Mutational series of an antibody Fv against a bacterial partition protein

The target was a bacterial partition protein: MIAFESKAVINPTAFKEVLLVGGVESATIRVADKGLVLVLRIAGEDRILGQYRGGPRYFRSLDGAVSLLIQHGIYQLEADVKGWKPKTLTKKGGELLSGISIEP

The starting Fv, numbered sequentially along each chain, was: VH: QVQLVQSGAEVKKPGASVKVSCKASGYTFTDYWMEWVRQAPRQGLEWMGEINPASGETRLNQKFKDRVTMTRDTSTSTVYMELSSLRSEDTAVYYCARFGQQEGMDYWGQGTLVTVSS VL: DIVMTQTPLSLSVTPGQPASISCRSSQSVQDFLFEQKLYWYLHKPGQPPQLLIYEADVLYSGVPDRFSGSGSGTDFTLKISRVEAEDVGVYYCMQALQLPFTFGGGTKVEIK

Here is the predicted structure of the unmutated complex.
Amino acid sequence: MIAFESKAVINPTAFKEVLLVGGVESATIRVADKGLVLVLRIAGEDRILGQYRGGPRYFRSLDGAVSLLIQHGIYQLEADVKGWKPKTLTKKGGELLSGISIEP
Amino acid sequence: QVQLVQSGAEVKKPGASVKVSCKASGYTFTDYWMEWVRQAPRQGLEWMGEINPASGETRLNQKFKDRVTMTRDTSTSTVYMELSSLRSEDTAVYYCARFGQQEGMDYWGQGTLVTVSS
Amino acid sequence: DIVMTQTPLSLSVTPGQPASISCRSSQSVQDFLFEQKLYWYLHKPGQPPQLLIYEADVLYSGVPDRFSGSGSGTDFTLKISRVEAEDVGVYYCMQALQLPFTFGGGTKVEIK
């Protein structure tokens, strides 16, 4: 998945053109090796949102990935979070099966 | 682990050319653009241009376009920057830096001092 | 070209006290994906520049968490919560929204 201008990756310029014509059919957030990626269904095919310098765009949090979608008018999405360790599932001094509750 | 090692200091006369090398190791050389940045004495940092090691494509600061050539050798994981028609104002430390895909210039070479004097 | 303006030009800071550096760009450095193409570097004497913060507010791996960045569009700030002796050097902001990449003029930080 690390390649300049790979077939599976859509660069931000092309993504902008797709957005202008309402061409994003669905959006899925997925776990990858370096973080979260956005998978966009465009013209019946899945494309990974890229970055201007090439390669996939990696997000460090679900909030960051969702924020990008919201800012581009995409409010419906799926997330495949298998293997993702959100902040609430890690604890100082040990690993937990579930996150630390912060509710009183 | 990621390392950029540059060629040694150079002393040149005005009108000459200099070619600085930058050898990369510890990562896939062709996956990252390489930048060249210089710093003249008592001045700030100045971006000179960049090269895509996979394709050989370059993008140069217009200030240097007619005097700078950037090349690479994928077999040795090395990029080169050649600056021609040297002037005393070209006296500077020249750095190569890898452009991380989101991180910007995350690894830098040690710098190469080029001194241009008569 | 995007002009990057840093203030102040220099800072003299008592150890353990906070420091704040401003960077302003002549035009927005926010891209279509709402990423701030704004970076902070520290240039210590005798060393190459080192990356501190990328995309305006993301701390680079290995950088102490006393460093933080904020801002968007044209107005950005680097903060050091407690300045230490190892923080001495010249700090630069840089934009990578468009070519040529451009740096601010630098802010020299020294211990008082």

All structures and binding outcomes here were computed by a structure prediction model, and none was measured in an assay.

Step 1. VH p.Trp33Gln and p.Gln102Phe were introduced together. VH Trp33 had rested against target Arg53, while VH Gln102 had contacted target Gln51 and Arg57 and hydrogen-bonded to the Tyr58 backbone. The predicted verdict was worsened binding, so the starting Fv remained the working design. No reliable complex emerged, possibly because an aromatic contact and a hydrogen-bonding amide were both removed.

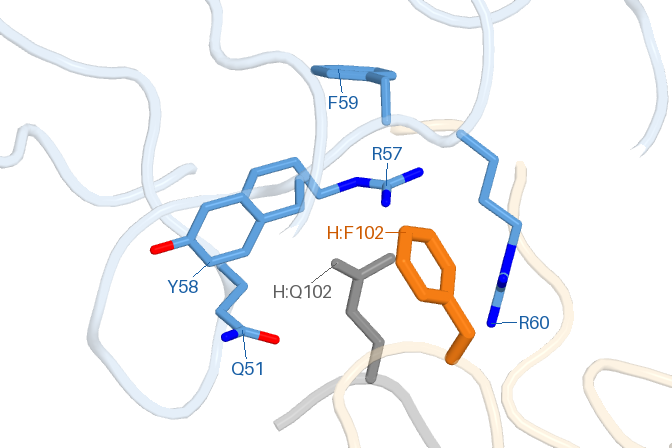
VH p.Gln102Phe is shown with the old side chain gray, the new one orange, and target residues including Gln51, Arg57 and Tyr58 blue. Each close-up shows one of several predicted models, with close polar atoms joined by dashes; the text counts only contacts that most of the models share.

Step 2. VH p.Asp31Phe accompanied VL p.Leu33Ser. The aspartate had grazed target Ile2, and the leucine had lain against target Pro12, Phe15 and Leu68. The computed call was flat binding, and neither mutation was kept. The phenylalanine found no stable partner, and the serine only brushed target Arg57 and Leu68. The Fv shifted, and a new salt bridge from VL Glu35 to target Arg60 may have offset lost packing.

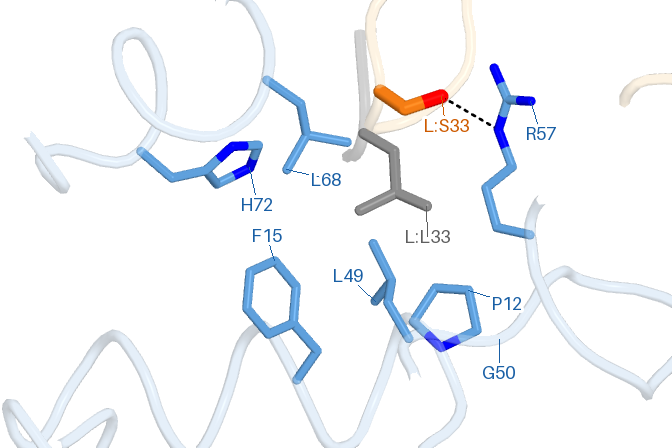
VL p.Leu33Ser is shown with target Pro12, Phe15, Arg57 and Leu68.

Step 3. VH p.Gln102Tyr replaced the amide bonded to target Tyr58, and VL p.Phe32Leu removed a CDR-L1 ring from the helical target residues Phe15, Lys16, Leu19 and His72. In the model, this variant seemed to bind less strongly than the working design. It could not be placed confidently; leucine may have covered too little of that surface, although either mutation could have been responsible.

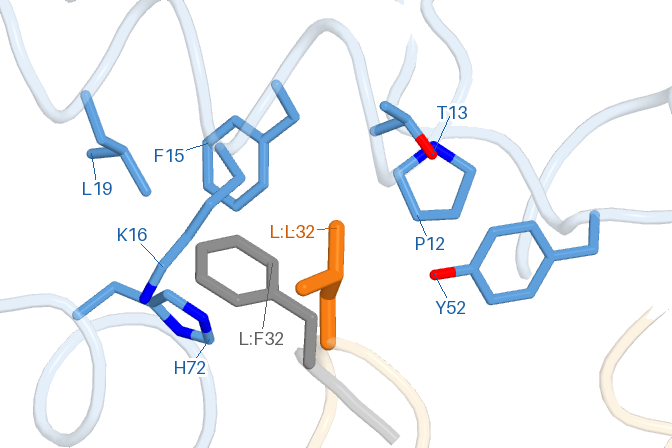
VL p.Phe32Leu is shown with target Phe15, Lys16, Leu19 and His72.

Step 4. VL p.Phe32Lys replaced the same ring, and VL p.Phe101Arg replaced one that skimmed target Arg53. The variant was predicted to engage the target less strongly than the working design did. Its contacts were unresolved, but added positive charge near target Lys16 and Arg53 was plausibly repulsive.

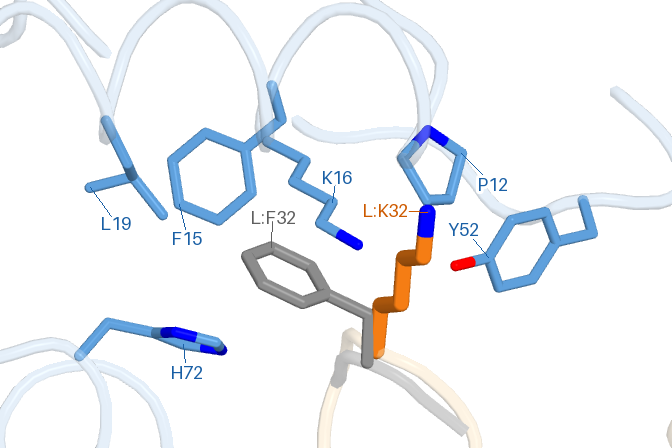
VL p.Phe32Lys is overlaid on the working design's pose, with target Phe15, Lys16 and His72.

Step 5. VL p.Leu33Arg altered the contact with target Pro12, Phe15 and Leu68, and VL p.Glu55Leu removed an acid lightly touching target Arg57. The pair merited a look because it impaired predicted binding. No dependable pose was found, perhaps because arginine suited the nonpolar patch poorly.

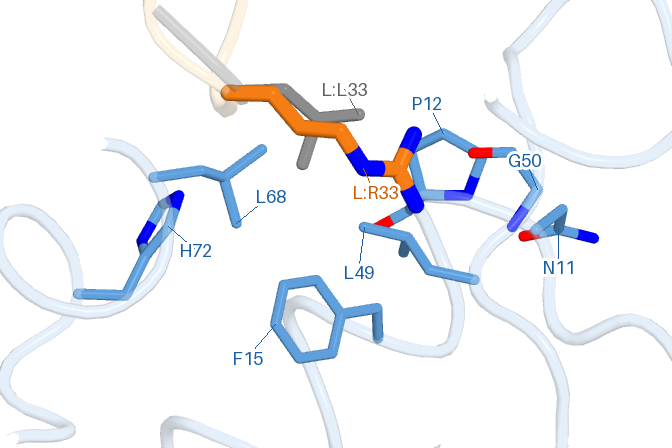
VL p.Leu33Arg is overlaid on the working design's pose, with target Pro12, Phe15 and Leu68.

Step 6. VL p.Phe32Tyr and p.Phe101Trp enlarged the rings facing the target helices and target Arg53, respectively. For this binder, the pair hindered modelled binding. The geometry was uncertain, but the result suggested that at least one site needed more than aromatic character.

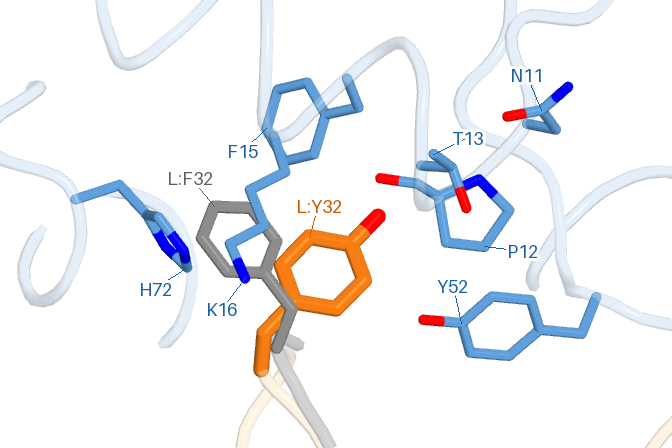
VL p.Phe32Tyr is shown with target Pro12, Phe15, Lys16 and His72.

Step 7. VH p.Phe99Trp enlarged a CDR-H3 ring lying against target Arg53, and VL p.Lys37Phe replaced a CDR-L1 lysine with no consistent contact. The predicted verdict was greatly improved binding, and this became the working design. The tryptophan stayed against target Arg53, and the phenylalanine met target Tyr52. VL Asp31 exchanged packing for a hydrogen bond to that tyrosine, while VH Glu35 lost its salt bridge to target Arg53. Broader aromatic coverage of this target loop probably helped, though neither mutation was tested alone.

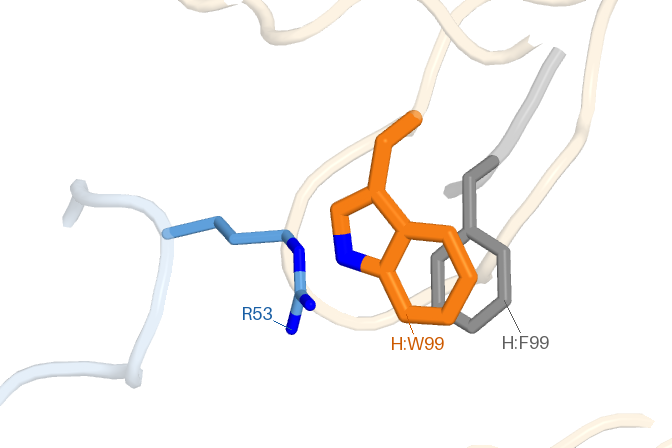
VH p.Phe99Trp is shown with target Arg53.

Step 8. VL p.Glu35Lys reversed a charge paired with target Arg57, and VL p.Phe37Pro removed the ring beside target Tyr52. The computed call was that binding fell sharply. No credible complex was obtained; charge repulsion, lost packing and distortion of the loop by proline were all possible causes.

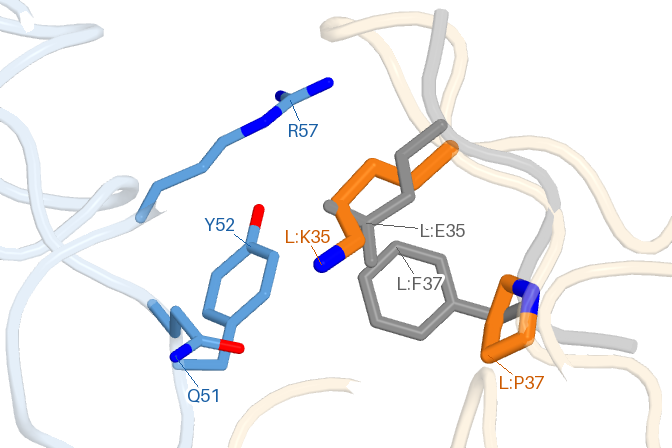
VL p.Glu35Lys and p.Phe37Pro are shown with target Gln51, Tyr52 and Arg57.

Step 9. VL p.Phe32Gln and p.Leu33Glu replaced residues that together covered target Pro12, Phe15, Lys16, Leu49, Leu68 and His72. As modelled, the variant seemed to bind far less strongly than the working design. Its placement was unreliable, and polar side chains presumably matched this largely hydrophobic surface badly.

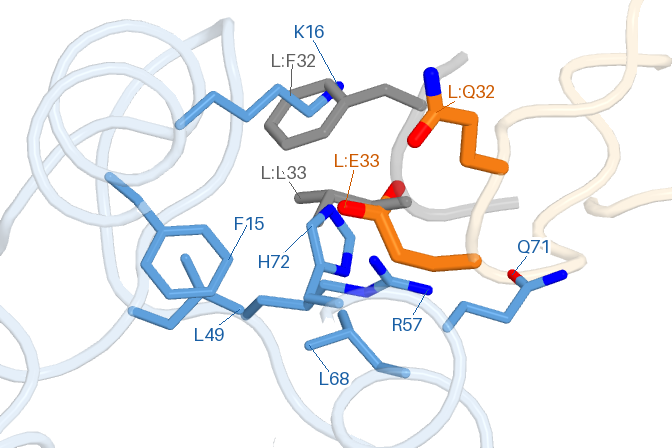
VL p.Phe32Gln and p.Leu33Glu are shown with target Phe15, Leu49, Leu68 and His72.

Step 10. VH p.Arg59Ile removed a positive charge near target Arg53, and VL p.Phe101Val removed a ring that now leaned on the same arginine. The variant was predicted to engage the target less strongly than the working design did. The isoleucine made no lasting contact, and the valine scarcely reached target Arg53. Lost packing may have outweighed both the relief of repulsion and the restored VH Glu35 salt bridge.

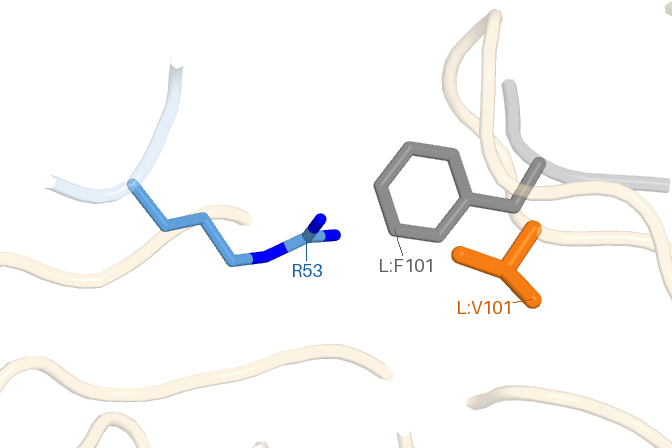
VL p.Phe101Val is shown with target Arg53.

Step 11. VH p.Gln102Ile changed the residue bonded to target Gln51 and Tyr58, and VL p.Phe101Tyr added a hydroxyl to the ring against target Arg53. The pair was notable for severely impairing predicted binding. The Fv moved, with the isoleucine against target Tyr58 and Arg60 and the tyrosine hydrogen-bonded to target Arg53. New polar contacts apparently failed to compensate for losing the glutamine's bonds and the contact of VL Leu33 with target Pro12.

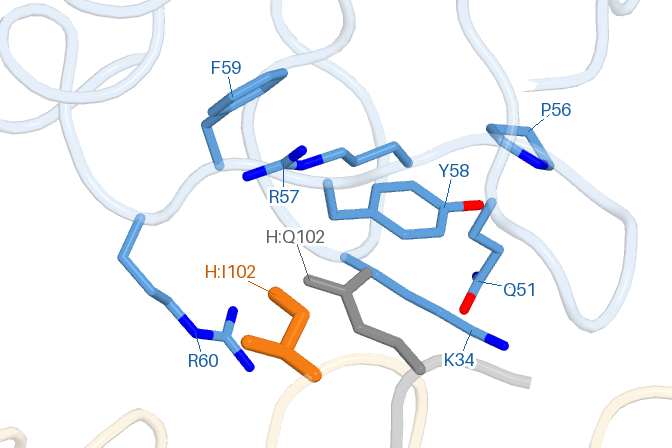
VH p.Gln102Ile is shown with target Gln51, Tyr58 and Arg60.

Step 12. VH p.Ala54Glu in CDR-H2 and VL p.Gln98Asp in CDR-L3 replaced residues without persistent target contacts. For this binder, the pair was computed to be binding-neutral and was not retained. Neither acid found a partner, which likely explained the result.

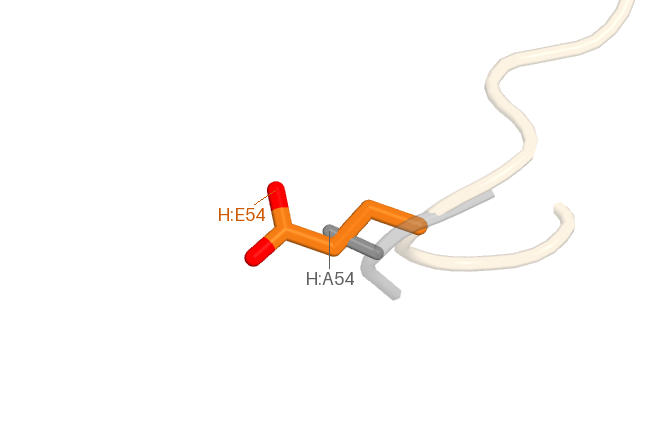
VH p.Ala54Glu is shown, with no target residue near enough to draw.

Step 13. VH p.Gln101Arg replaced a residue resting on target Gly54, and VL p.Asp31Tyr replaced one hydrogen-bonded to target Tyr52. The predicted verdict was greatly worsened binding. No trustworthy pose resulted, but either larger side chain could have crowded the target loop.

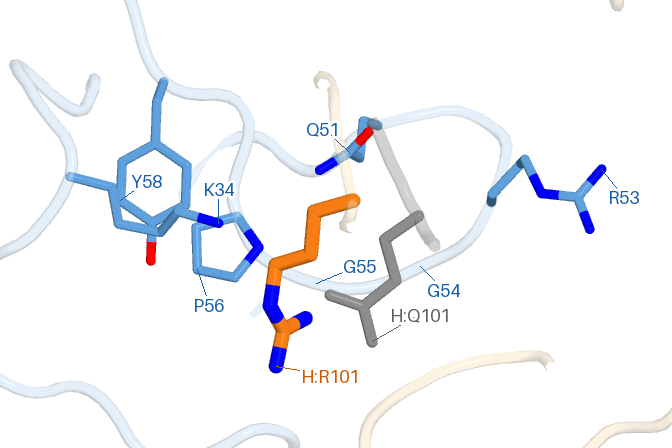
VH p.Gln101Arg is shown with target Gln51, Arg53 and Gly54.

Step 14. VH p.Arg59Asp reversed the charge near target Arg53, and VH p.Gln102Tyr again replaced the partner of target Gln51 and Tyr58. The computed call was a steep drop in binding. Contacts could not be assigned. Every variant lacking VH Gln102 had fared worse, which implicated that glutamine without isolating it.

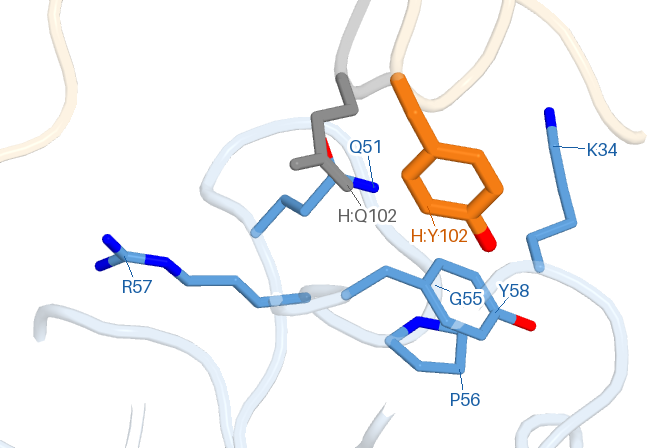
VH p.Gln102Tyr is shown with target Gln51, Arg57 and Tyr58.

Step 15. VL p.Asp31Glu lengthened the acid bonded to target Tyr52, and VL p.Glu35Asp shortened the one paired with target Arg57. By prediction, the variant seemed to bind much less strongly than the working design. Its orientation was undetermined. Because both charges were preserved, side-chain reach probably mattered at one or both sites.

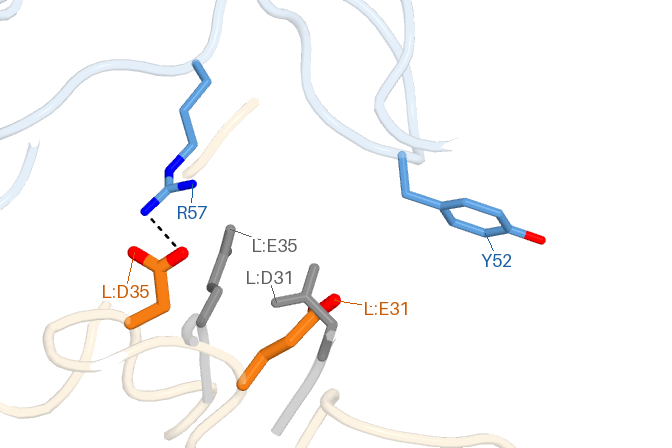
VL p.Asp31Glu and p.Glu35Asp are shown with target Tyr52 and Arg57.

Step 16. VH p.Gln101Gly removed the side chain on target Gly54, and VL p.Gln30Met changed a residue with no regular contact. The variant was predicted to engage the target more strongly than the working design did, and took its place. The glycine grazed target Gln51, and the methionine remained unengaged. VH Gln102 regained contact with target Arg57, to which VL Leu33 added a backbone hydrogen bond. The loops may have settled differently, since the mutated residues' own contacts did not explain the gain.

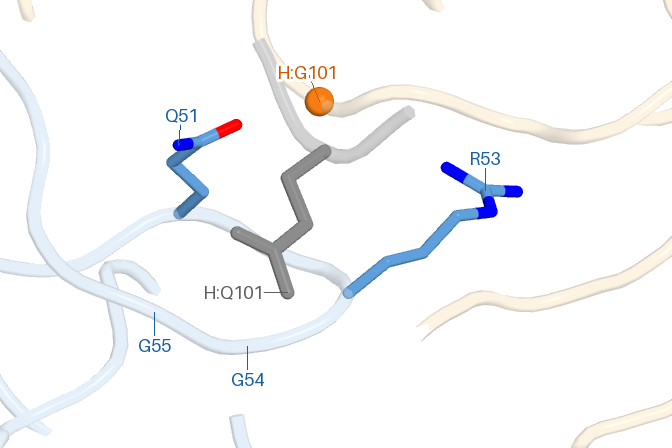
VH p.Gln101Gly is shown with target Gln51, Arg53 and Gly54.

Step 17. VH p.Gly101Gln reverted the glycine beside target Gln51, and VL p.Glu35Gln neutralised the acid salt-bridged to target Arg57. The pair deserved attention because it improved predicted binding, and both were kept. VH Gln101 returned to target Gly54. VL Gln35 lay against target Arg57 and hydrogen-bonded to target Gln51, which VH Gln102 now bonded through its side chain instead of its backbone. This amide network may have more than replaced the salt bridge.

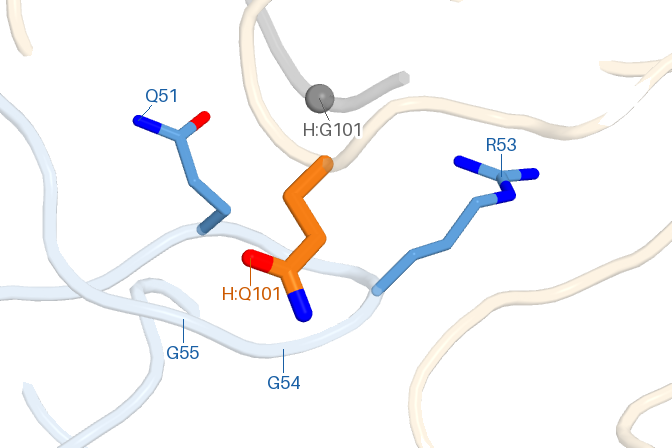
VH p.Gly101Gln is shown with target Gln51, Arg53 and Gly54.

Step 17 gave the best design overall, with a confidently modelled interface and far better predicted binding than the starting Fv. It carried VH p.Phe99Trp and VL p.Gln30Met, p.Glu35Gln and p.Lys37Phe.

Its sequence was: VH: QVQLVQSGAEVKKPGASVKVSCKASGYTFTDYWMEWVRQAPRQGLEWMGEINPASGETRLNQKFKDRVTMTRDTSTSTVYMELSSLRSEDTAVYYCARWGQQEGMDYWGQGTLVTVSS VL: DIVMTQTPLSLSVTPGQPASISCRSSQSVMDFLFQQFLYWYLHKPGQPPQLLIYEADVLYSGVPDRFSGSGSGTDFTLKISRVEAEDVGVYYCMQALQLPFTFGGGTKVEIK

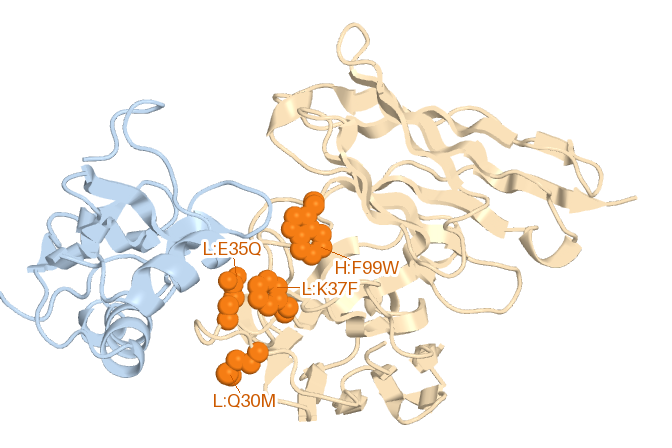
The final complex is shown with the target pale blue, the binder pale orange, and side chains differing from the start as orange spheres.

Because mutations came in pairs, the preferences at individual positions remained inferences. The predictions favored hydrophobic VL Phe32 and Leu33 against the target helices, with VL Phe34 alongside. They also favored aromatic rings around the target loop: VL Phe37 on target Tyr52, and VH Trp33, VH Trp99 and VL Phe101 on target Arg53, whose charge was met by VH Glu50. The favored polar contacts came from the short acid VL Asp31 at target Tyr52, and from the amides VH Gln102 and VL Gln35 at target Gln51 and Arg57. The predictions argued against charges at VL 32 and 33, replacing the phenylalanine at VL 32 or 101, aromatic or branched residues at VH 102, swapping acid lengths at VL 31 and 35, and adding positive charge near the target's arginines.